Student: How does a nanobody grip a surface where oily helical side chains lie among charged ones, with an acidic loop alongside? The target is a HEPN domain-containing protein: MLDEHISEVNAESELRRADHLFFVTLKYTRTCDVIKSIIRRLINAYDLAIIDALYCLKKKKKIKEIPLTPISRIESLRNSYKKIEMIDFINFYFLLRFIDKAEYTKREEFKRHVTLTVMQDDEAIEIDIDKIKEYFEKTKEFVDYVREKFK

The starting nanobody, numbered sequentially along its chain: QVQLVESGGGSVQAGGSLRLSCAASGSISSAYIMAWFRQAPGKGREGVAVILGGTILGDAVKGRFTISQDNAKNTLYLQMNSLKPEDTAMYYCAAVLFDDLGGRLLSASSYTYWGQGTQVTVSS

Structure prediction before any mutation:
């Protein structure tokens, strides 16, 4: 009998892949490519959690359908769910997406202080191991929020 | 269509404070990046403040101005403290869809929608 969990892609599976990249891969391969891969998994987890929230709202007839693009899904979620803490979750999602789209520079690869740097105009966003751990925890916080508040 | 309406401008003495508001109407939502710009007579539009994850302030206003937003009301705010005569300008609210953002966040050319502006005048 096949294990149904083998073929599932969901917010938690993307978090587990991010966790593996952080605790296993990044420990042995300290590159900005690995840091970037973690960020992409966090964005995937966020996108899937947004879809989970919208599916719950659709079942409650708060929306008619789930939009096809990531940005239109954000619009739908904010229009149909007005809790103040959602503002911070959405702002962090946009930060992750900005970092993923942006050109970056690399510093101290293959060392414990490996750093991916992205510029927001003249302001540097420096993503080292501590920062990527912070981003993982914030993403998990959103996934857990959706699981708790959208049943 | 997206419409942006600024309010809260006026005259104030140097050292004073003002709070500007930008109300968005129509379909604008949290999917837009919103920013404040200003234009003094005879000058180009200067980036003042934007929110994207964190805040970015223009060098001339760092430490004195604060940007915030209320997504439930589709409203962007600019708190302006310790005002100087050099802050005298028409202040504009601007917006762009996140997917359409292709340039610097404090560059006027990055933004698609603009309000009509609100005048701020700071006297000595």

Tutor: It has to cover nonpolar groups while leaving charges with partners or water. Every structure and binding effect here is computed, with nothing measured experimentally. Each round mutates the parent, the best design so far.

Student: What do A31R in CDR1 and L52Y in CDR2 do?

Tutor: Together they are predicted to diminish binding greatly. In the parent, Ala31 touches target Glu75, while Leu52 rests against target Phe94 and Phe98 and hydrogen-bonds to Gln120 through its backbone. The variant has no reliable pose. Either larger side chain might crowd the interface.

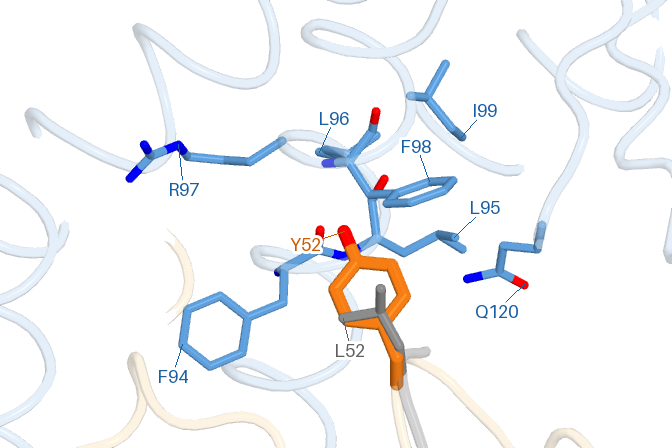
L52Y, with the variant laid onto the parent's pose, near target Phe94, Phe98 and Gln120 (old side chain gray, new orange, target blue). Only one of the repeated predictions is pictured each time, with dashes for its possible hydrogen bonds; the discussion ignores those that don't recur across predictions.

Student: And F98W with R104K, both in CDR3?

Tutor: Predicted binding is weaker. The binder's Phe98 nestles among target Ile71, Phe94, Arg97, Phe98 and Lys101, and its Arg104 touches target Asp121 and forms a salt bridge with Asp122. Tryptophan is bulkier and lysine offers fewer hydrogen bonds, but the variant's placement is uncertain and neither can be singled out.

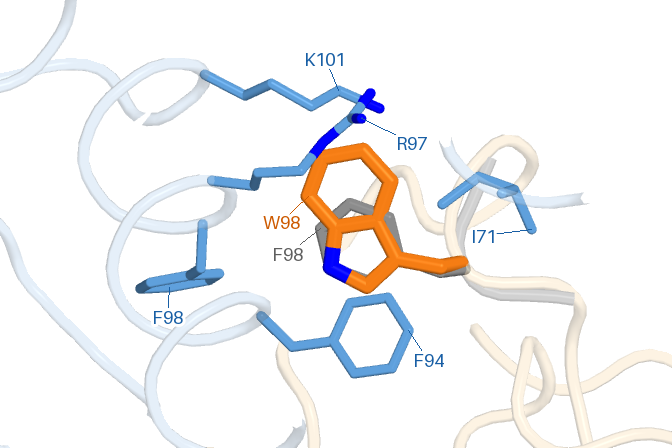
F98W among target Ile71, Phe94, Arg97, Phe98 and Lys101.

Student: What about I56K with F98L?

Tutor: The pair is expected to hurt. It puts a charge where CDR2's Ile56 touches target Gln120 and removes the aromatic ring at binder position 98. Either could matter, and there is no dependable pose to consult.

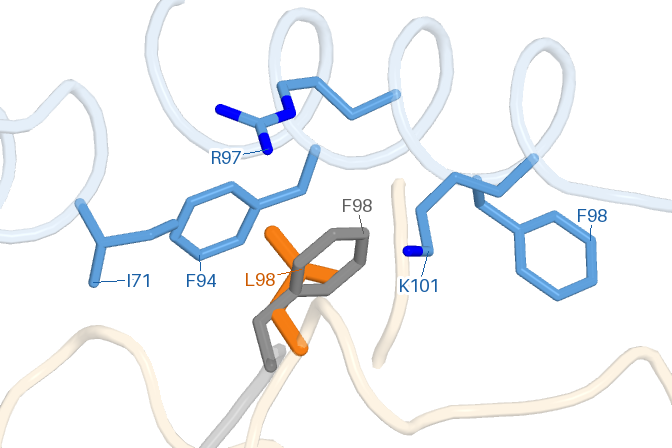
F98L near target Ile71, Phe94, Arg97 and Phe98.

Student: How do T55V and R104G fare?

Tutor: They are predicted to boost binding, and both enter the parent. Neither threonine nor valine at CDR2 position 55 makes a lasting contact here. Gly104 gives up arginine's contacts with target Asp121 and Asp122 and only grazes Gln120. The binder's Ala31 and Leu52 gain target Ile71 and Leu95, respectively, while Ile56 loses Gln120, Leu105 loses its backbone bond to Asp121, and Asp59 nears the like-charged Glu123. These mixed changes do not clearly explain the gain.

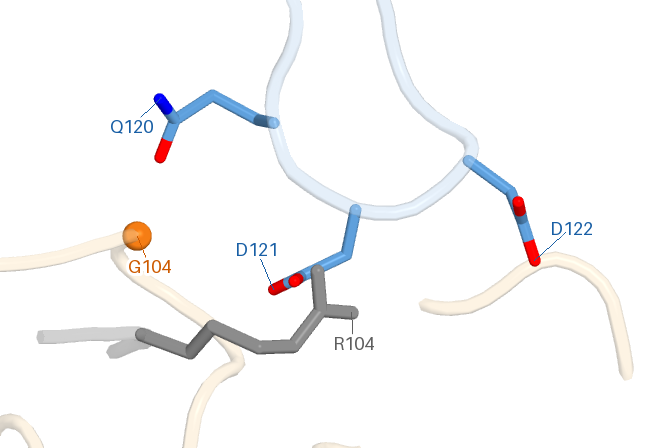
R104G beside target Gln120, Asp121 and Asp122.

Student: What happens with L97R in CDR3?

Tutor: Predicted binding is much stronger, so this mutation is kept. Leucine only brushes target Ile71 and Glu75, whereas arginine forms a salt bridge with Glu75. That pairing apparently outweighs the losses: the binder's Ala31 leaves Ile71, its Phe98 leaves Lys101, and its Asp99 no longer bridges to the target's own Arg97.

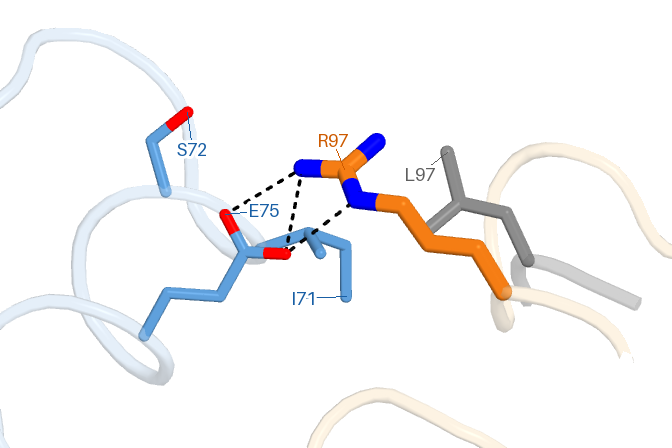
L97R with target Ile71, Ser72 and Glu75.

Student: And L105H, further along CDR3?

Tutor: It is expected to hurt badly, and the parent stays. Leu105 lies against target Phe98, while the histidine variant cannot be placed with confidence. A polar ring probably covers that oily surface less well.

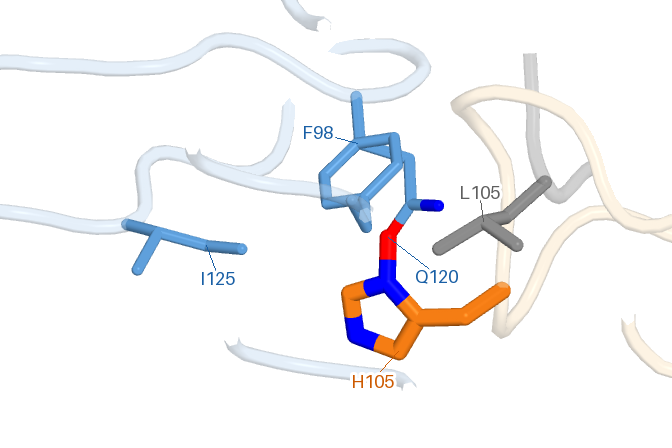
L105H near target Phe98, Gln120 and Ile125.

Student: What does R97E do in the binder?

Tutor: It is predicted to diminish binding sharply. No trustworthy pose emerges, but replacing the partner of target Glu75 with another acid plausibly turns attraction into repulsion.

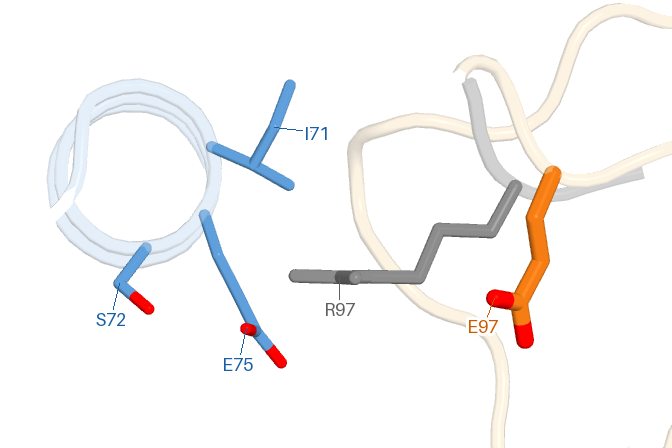
R97E near target Ile71, Ser72 and Glu75.

Student: How about G53H in CDR2 with F98Y?

Tutor: Predicted binding is far weaker. Gly53 skims target Asn91, Phe92 and Leu95, where histidine may lack room. Tyrosine adds a hydroxyl to the binder ring lodged by target Ile71 and Phe94. With both changed and the pose unresolved, the cause stays open.

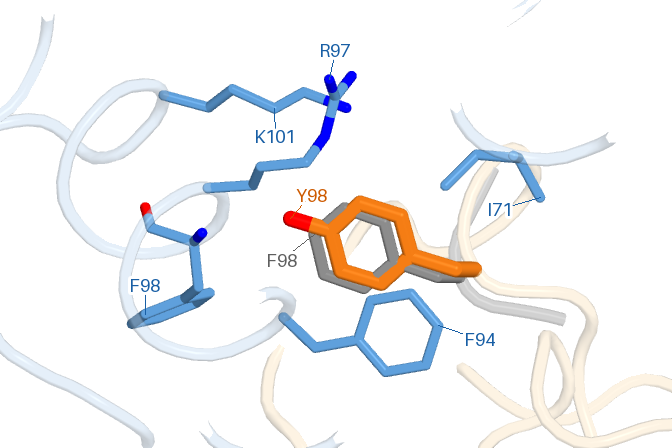
F98Y among target Ile71, Phe94, Arg97 and Phe98.

Student: And R97T?

Tutor: Threonine is expected to hurt greatly. The salt bridge to target Glu75 disappears, and the short, neutral side chain finds no stable contact. This suggests that losing the bridge is costly even without repulsion.

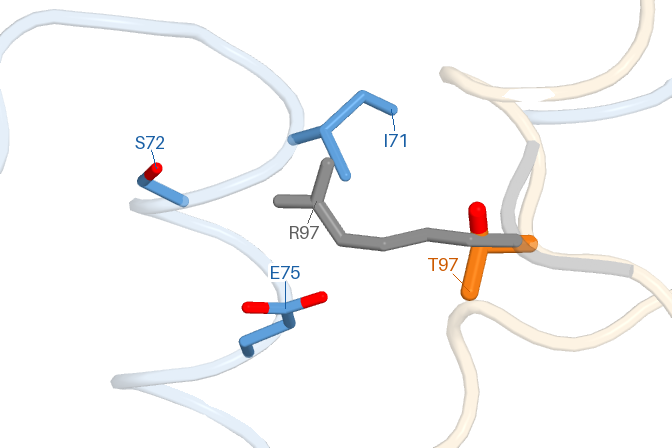
R97T near target Ile71, Ser72 and Glu75.

Student: What if R97E comes with D100N in CDR3?

Tutor: Predicted binding is much weaker. The binder's Glu97 sits near the like charge of target Glu75, and position 100 makes no lasting contact as either residue. Binder Phe98 regains Lys101 and Asp99 regains its bridge to target Arg97, while Ala31 loses Glu75. Given R97E's result alone, the charge reversal probably suffices to explain this.

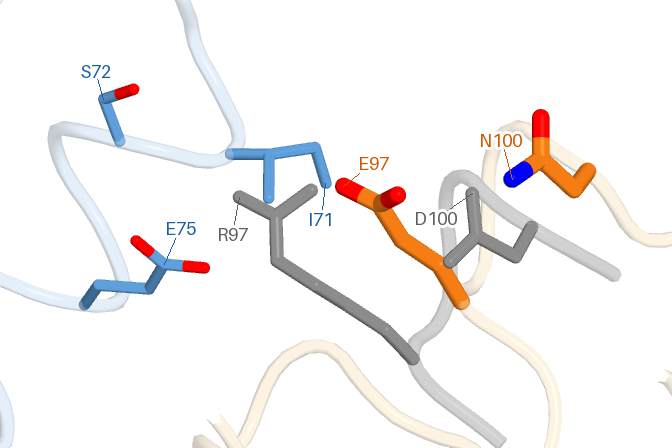
R97E and D100N, with target Ile71, Ser72 and Glu75.

Student: What about L106E in CDR3?

Tutor: It is predicted to diminish binding severely. Leu106 only grazes target Asp121. With glutamate the nanobody shifts, position 106 meets target Leu68 and Thr69, and binder Ser30 loses target Arg78. The acidic loop may be repelling the new charge.

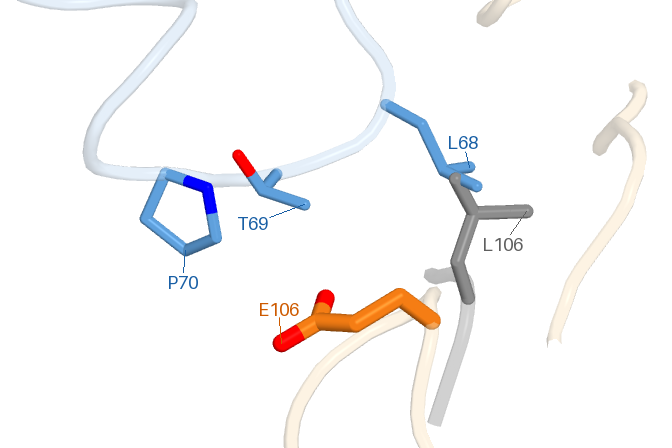
L106E, with the old binder laid onto the new pose, near target Leu68, Thr69 and Pro70.

Student: And Y32R in CDR1?

Tutor: Predicted binding is essentially unchanged, so the parent keeps tyrosine. Tyr32 has no persistent target contact and arginine merely brushes target Phe94, so there seems little to gain or lose.

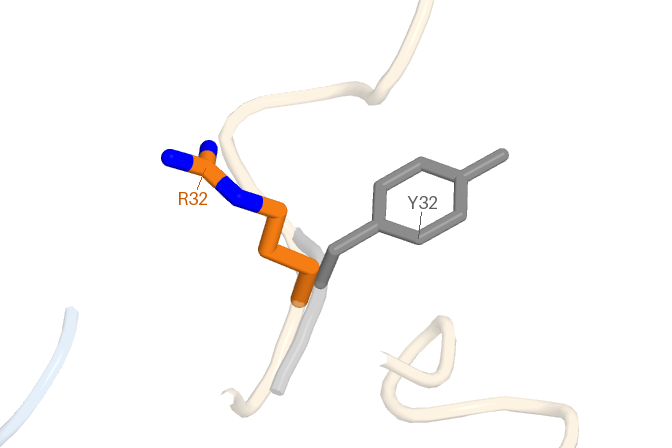
Y32R, with no target residue close enough to be drawn.

Student: What does F98L do alone?

Tutor: It is expected to hurt. Leucine still reaches target Ile71 and Phe94 but loses target Arg97 and Phe98. The broader phenylalanine ring seems to span this patch more fully.

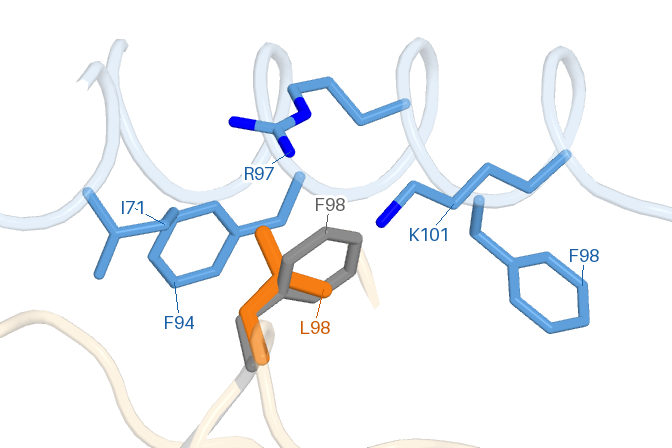
F98L with target Ile71, Phe94, Arg97 and Phe98.

Student: And G104R, restoring the starting residue?

Tutor: It is predicted to boost binding and is carried forward. Where glycine skims target Gln120, arginine forms a salt bridge with Asp121, and binder Gly103 gains a backbone hydrogen bond to Gln120. A positive charge appears to suit this loop. T55V may therefore account for the earlier gain, though it is never tried alone and the parent has since changed.

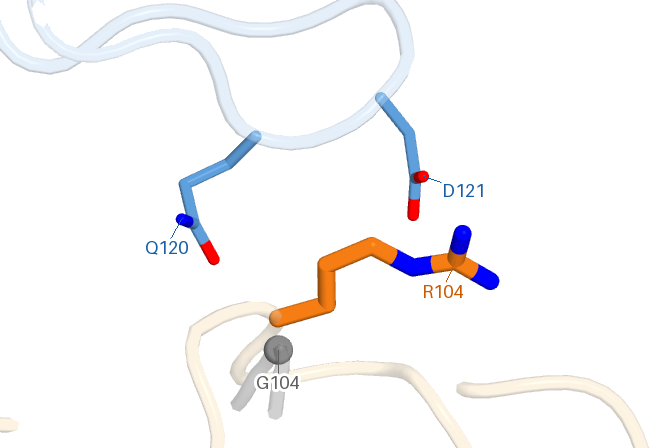
G104R beside target Gln120 and Asp121.

Student: How does L57Y in CDR2 fare with D100N?

Tutor: Predicted binding is weaker. Leu57 lies against target Gln120 and Glu123, whereas tyrosine only just reaches Glu123. Binder Ile56 gains target Ile125, and position 100 still has no regular partner. The lost packing may be responsible, but this pair cannot establish that.

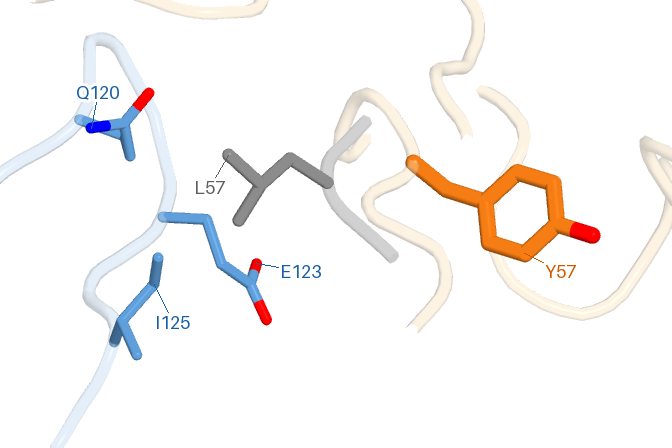
L57Y near target Gln120, Glu123 and Ile125.

Student: And L57Y by itself?

Tutor: It too is expected to hurt. Tyrosine again loses target Gln120 and only grazes Glu123. Binder Asp59 trades its closeness to Glu123 for contact with Asp122, and framework Gln69 hydrogen-bonds to target Asn91, apparently without compensating. Leucine seems the better fit against these strands.

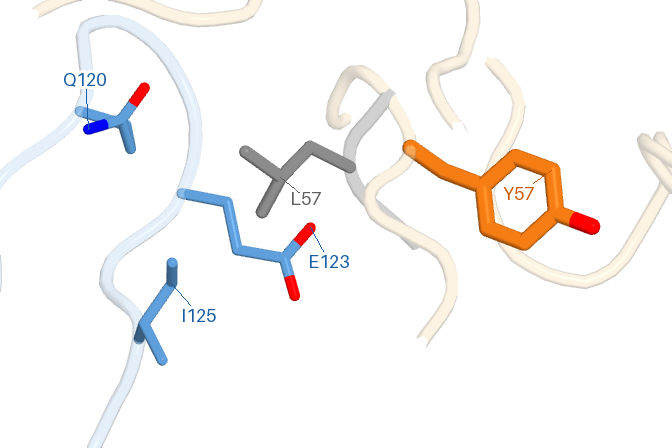
L57Y alone, with target Gln120, Glu123 and Ile125.

Student: What about F98L with L105T?

Tutor: Together they are predicted to diminish binding greatly, leaving no credible pose. In the parent, binder Phe98 and Leu105 both touch target Phe98, and Leu105 also contacts Gln120, including through a backbone hydrogen bond. Shrinking both may uncover that aromatic ring, though threonine's share is not isolated.

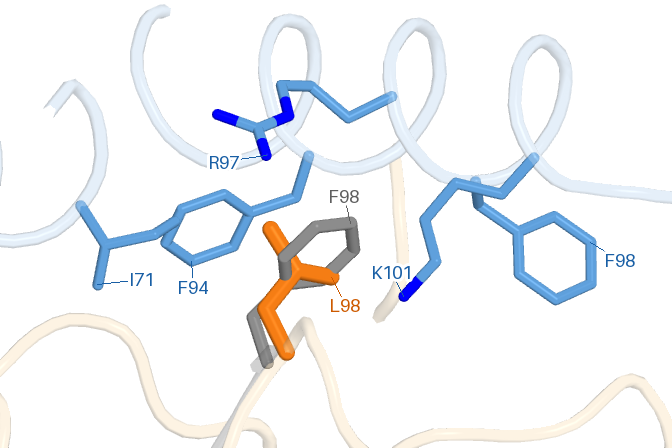
F98L near target Ile71, Phe94, Arg97 and Phe98.

Student: Which design comes out best?

Tutor: The one carrying T55V and L97R, with Arg104 restored. Its modelled interface is confident, and its predicted binding is much stronger than the start's: QVQLVESGGGSVQAGGSLRLSCAASGSISSAYIMAWFRQAPGKGREGVAVILGGVILGDAVKGRFTISQDNAKNTLYLQMNSLKPEDTAMYYCAAVRFDDLGGRLLSASSYTYWGQGTQVTVSS

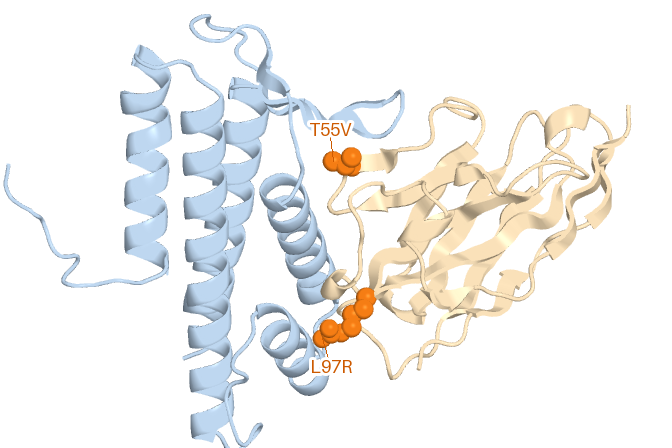
The final complex, with the target pale blue, the binder pale orange and side chains that differ from the start as orange spheres.

Student: So what does this target want from a binder?

Tutor: The predictions favor a nonpolar center flanked by positive charges. Arginine at binder position 97 pairs with target Glu75, the clearest single gain, and arginine at 104 pairs with Asp121. The target's helical patch of Ile71, Phe94, Leu95 and Phe98 is covered by binder Phe98, Leu52 and Leu105, with Ile33, Val55 and Leu101 also making contact. Binder Leu57 fits against target Gln120 and Glu123, and backbone hydrogen bonds reach both.

They disfavor an acid or a short neutral residue at binder position 97, leucine at 98, histidine at 105, glutamate at 106 and tyrosine at 57. Larger residues at 31, 52, 53 and 98 also look risky, though those appear only in paired mutations.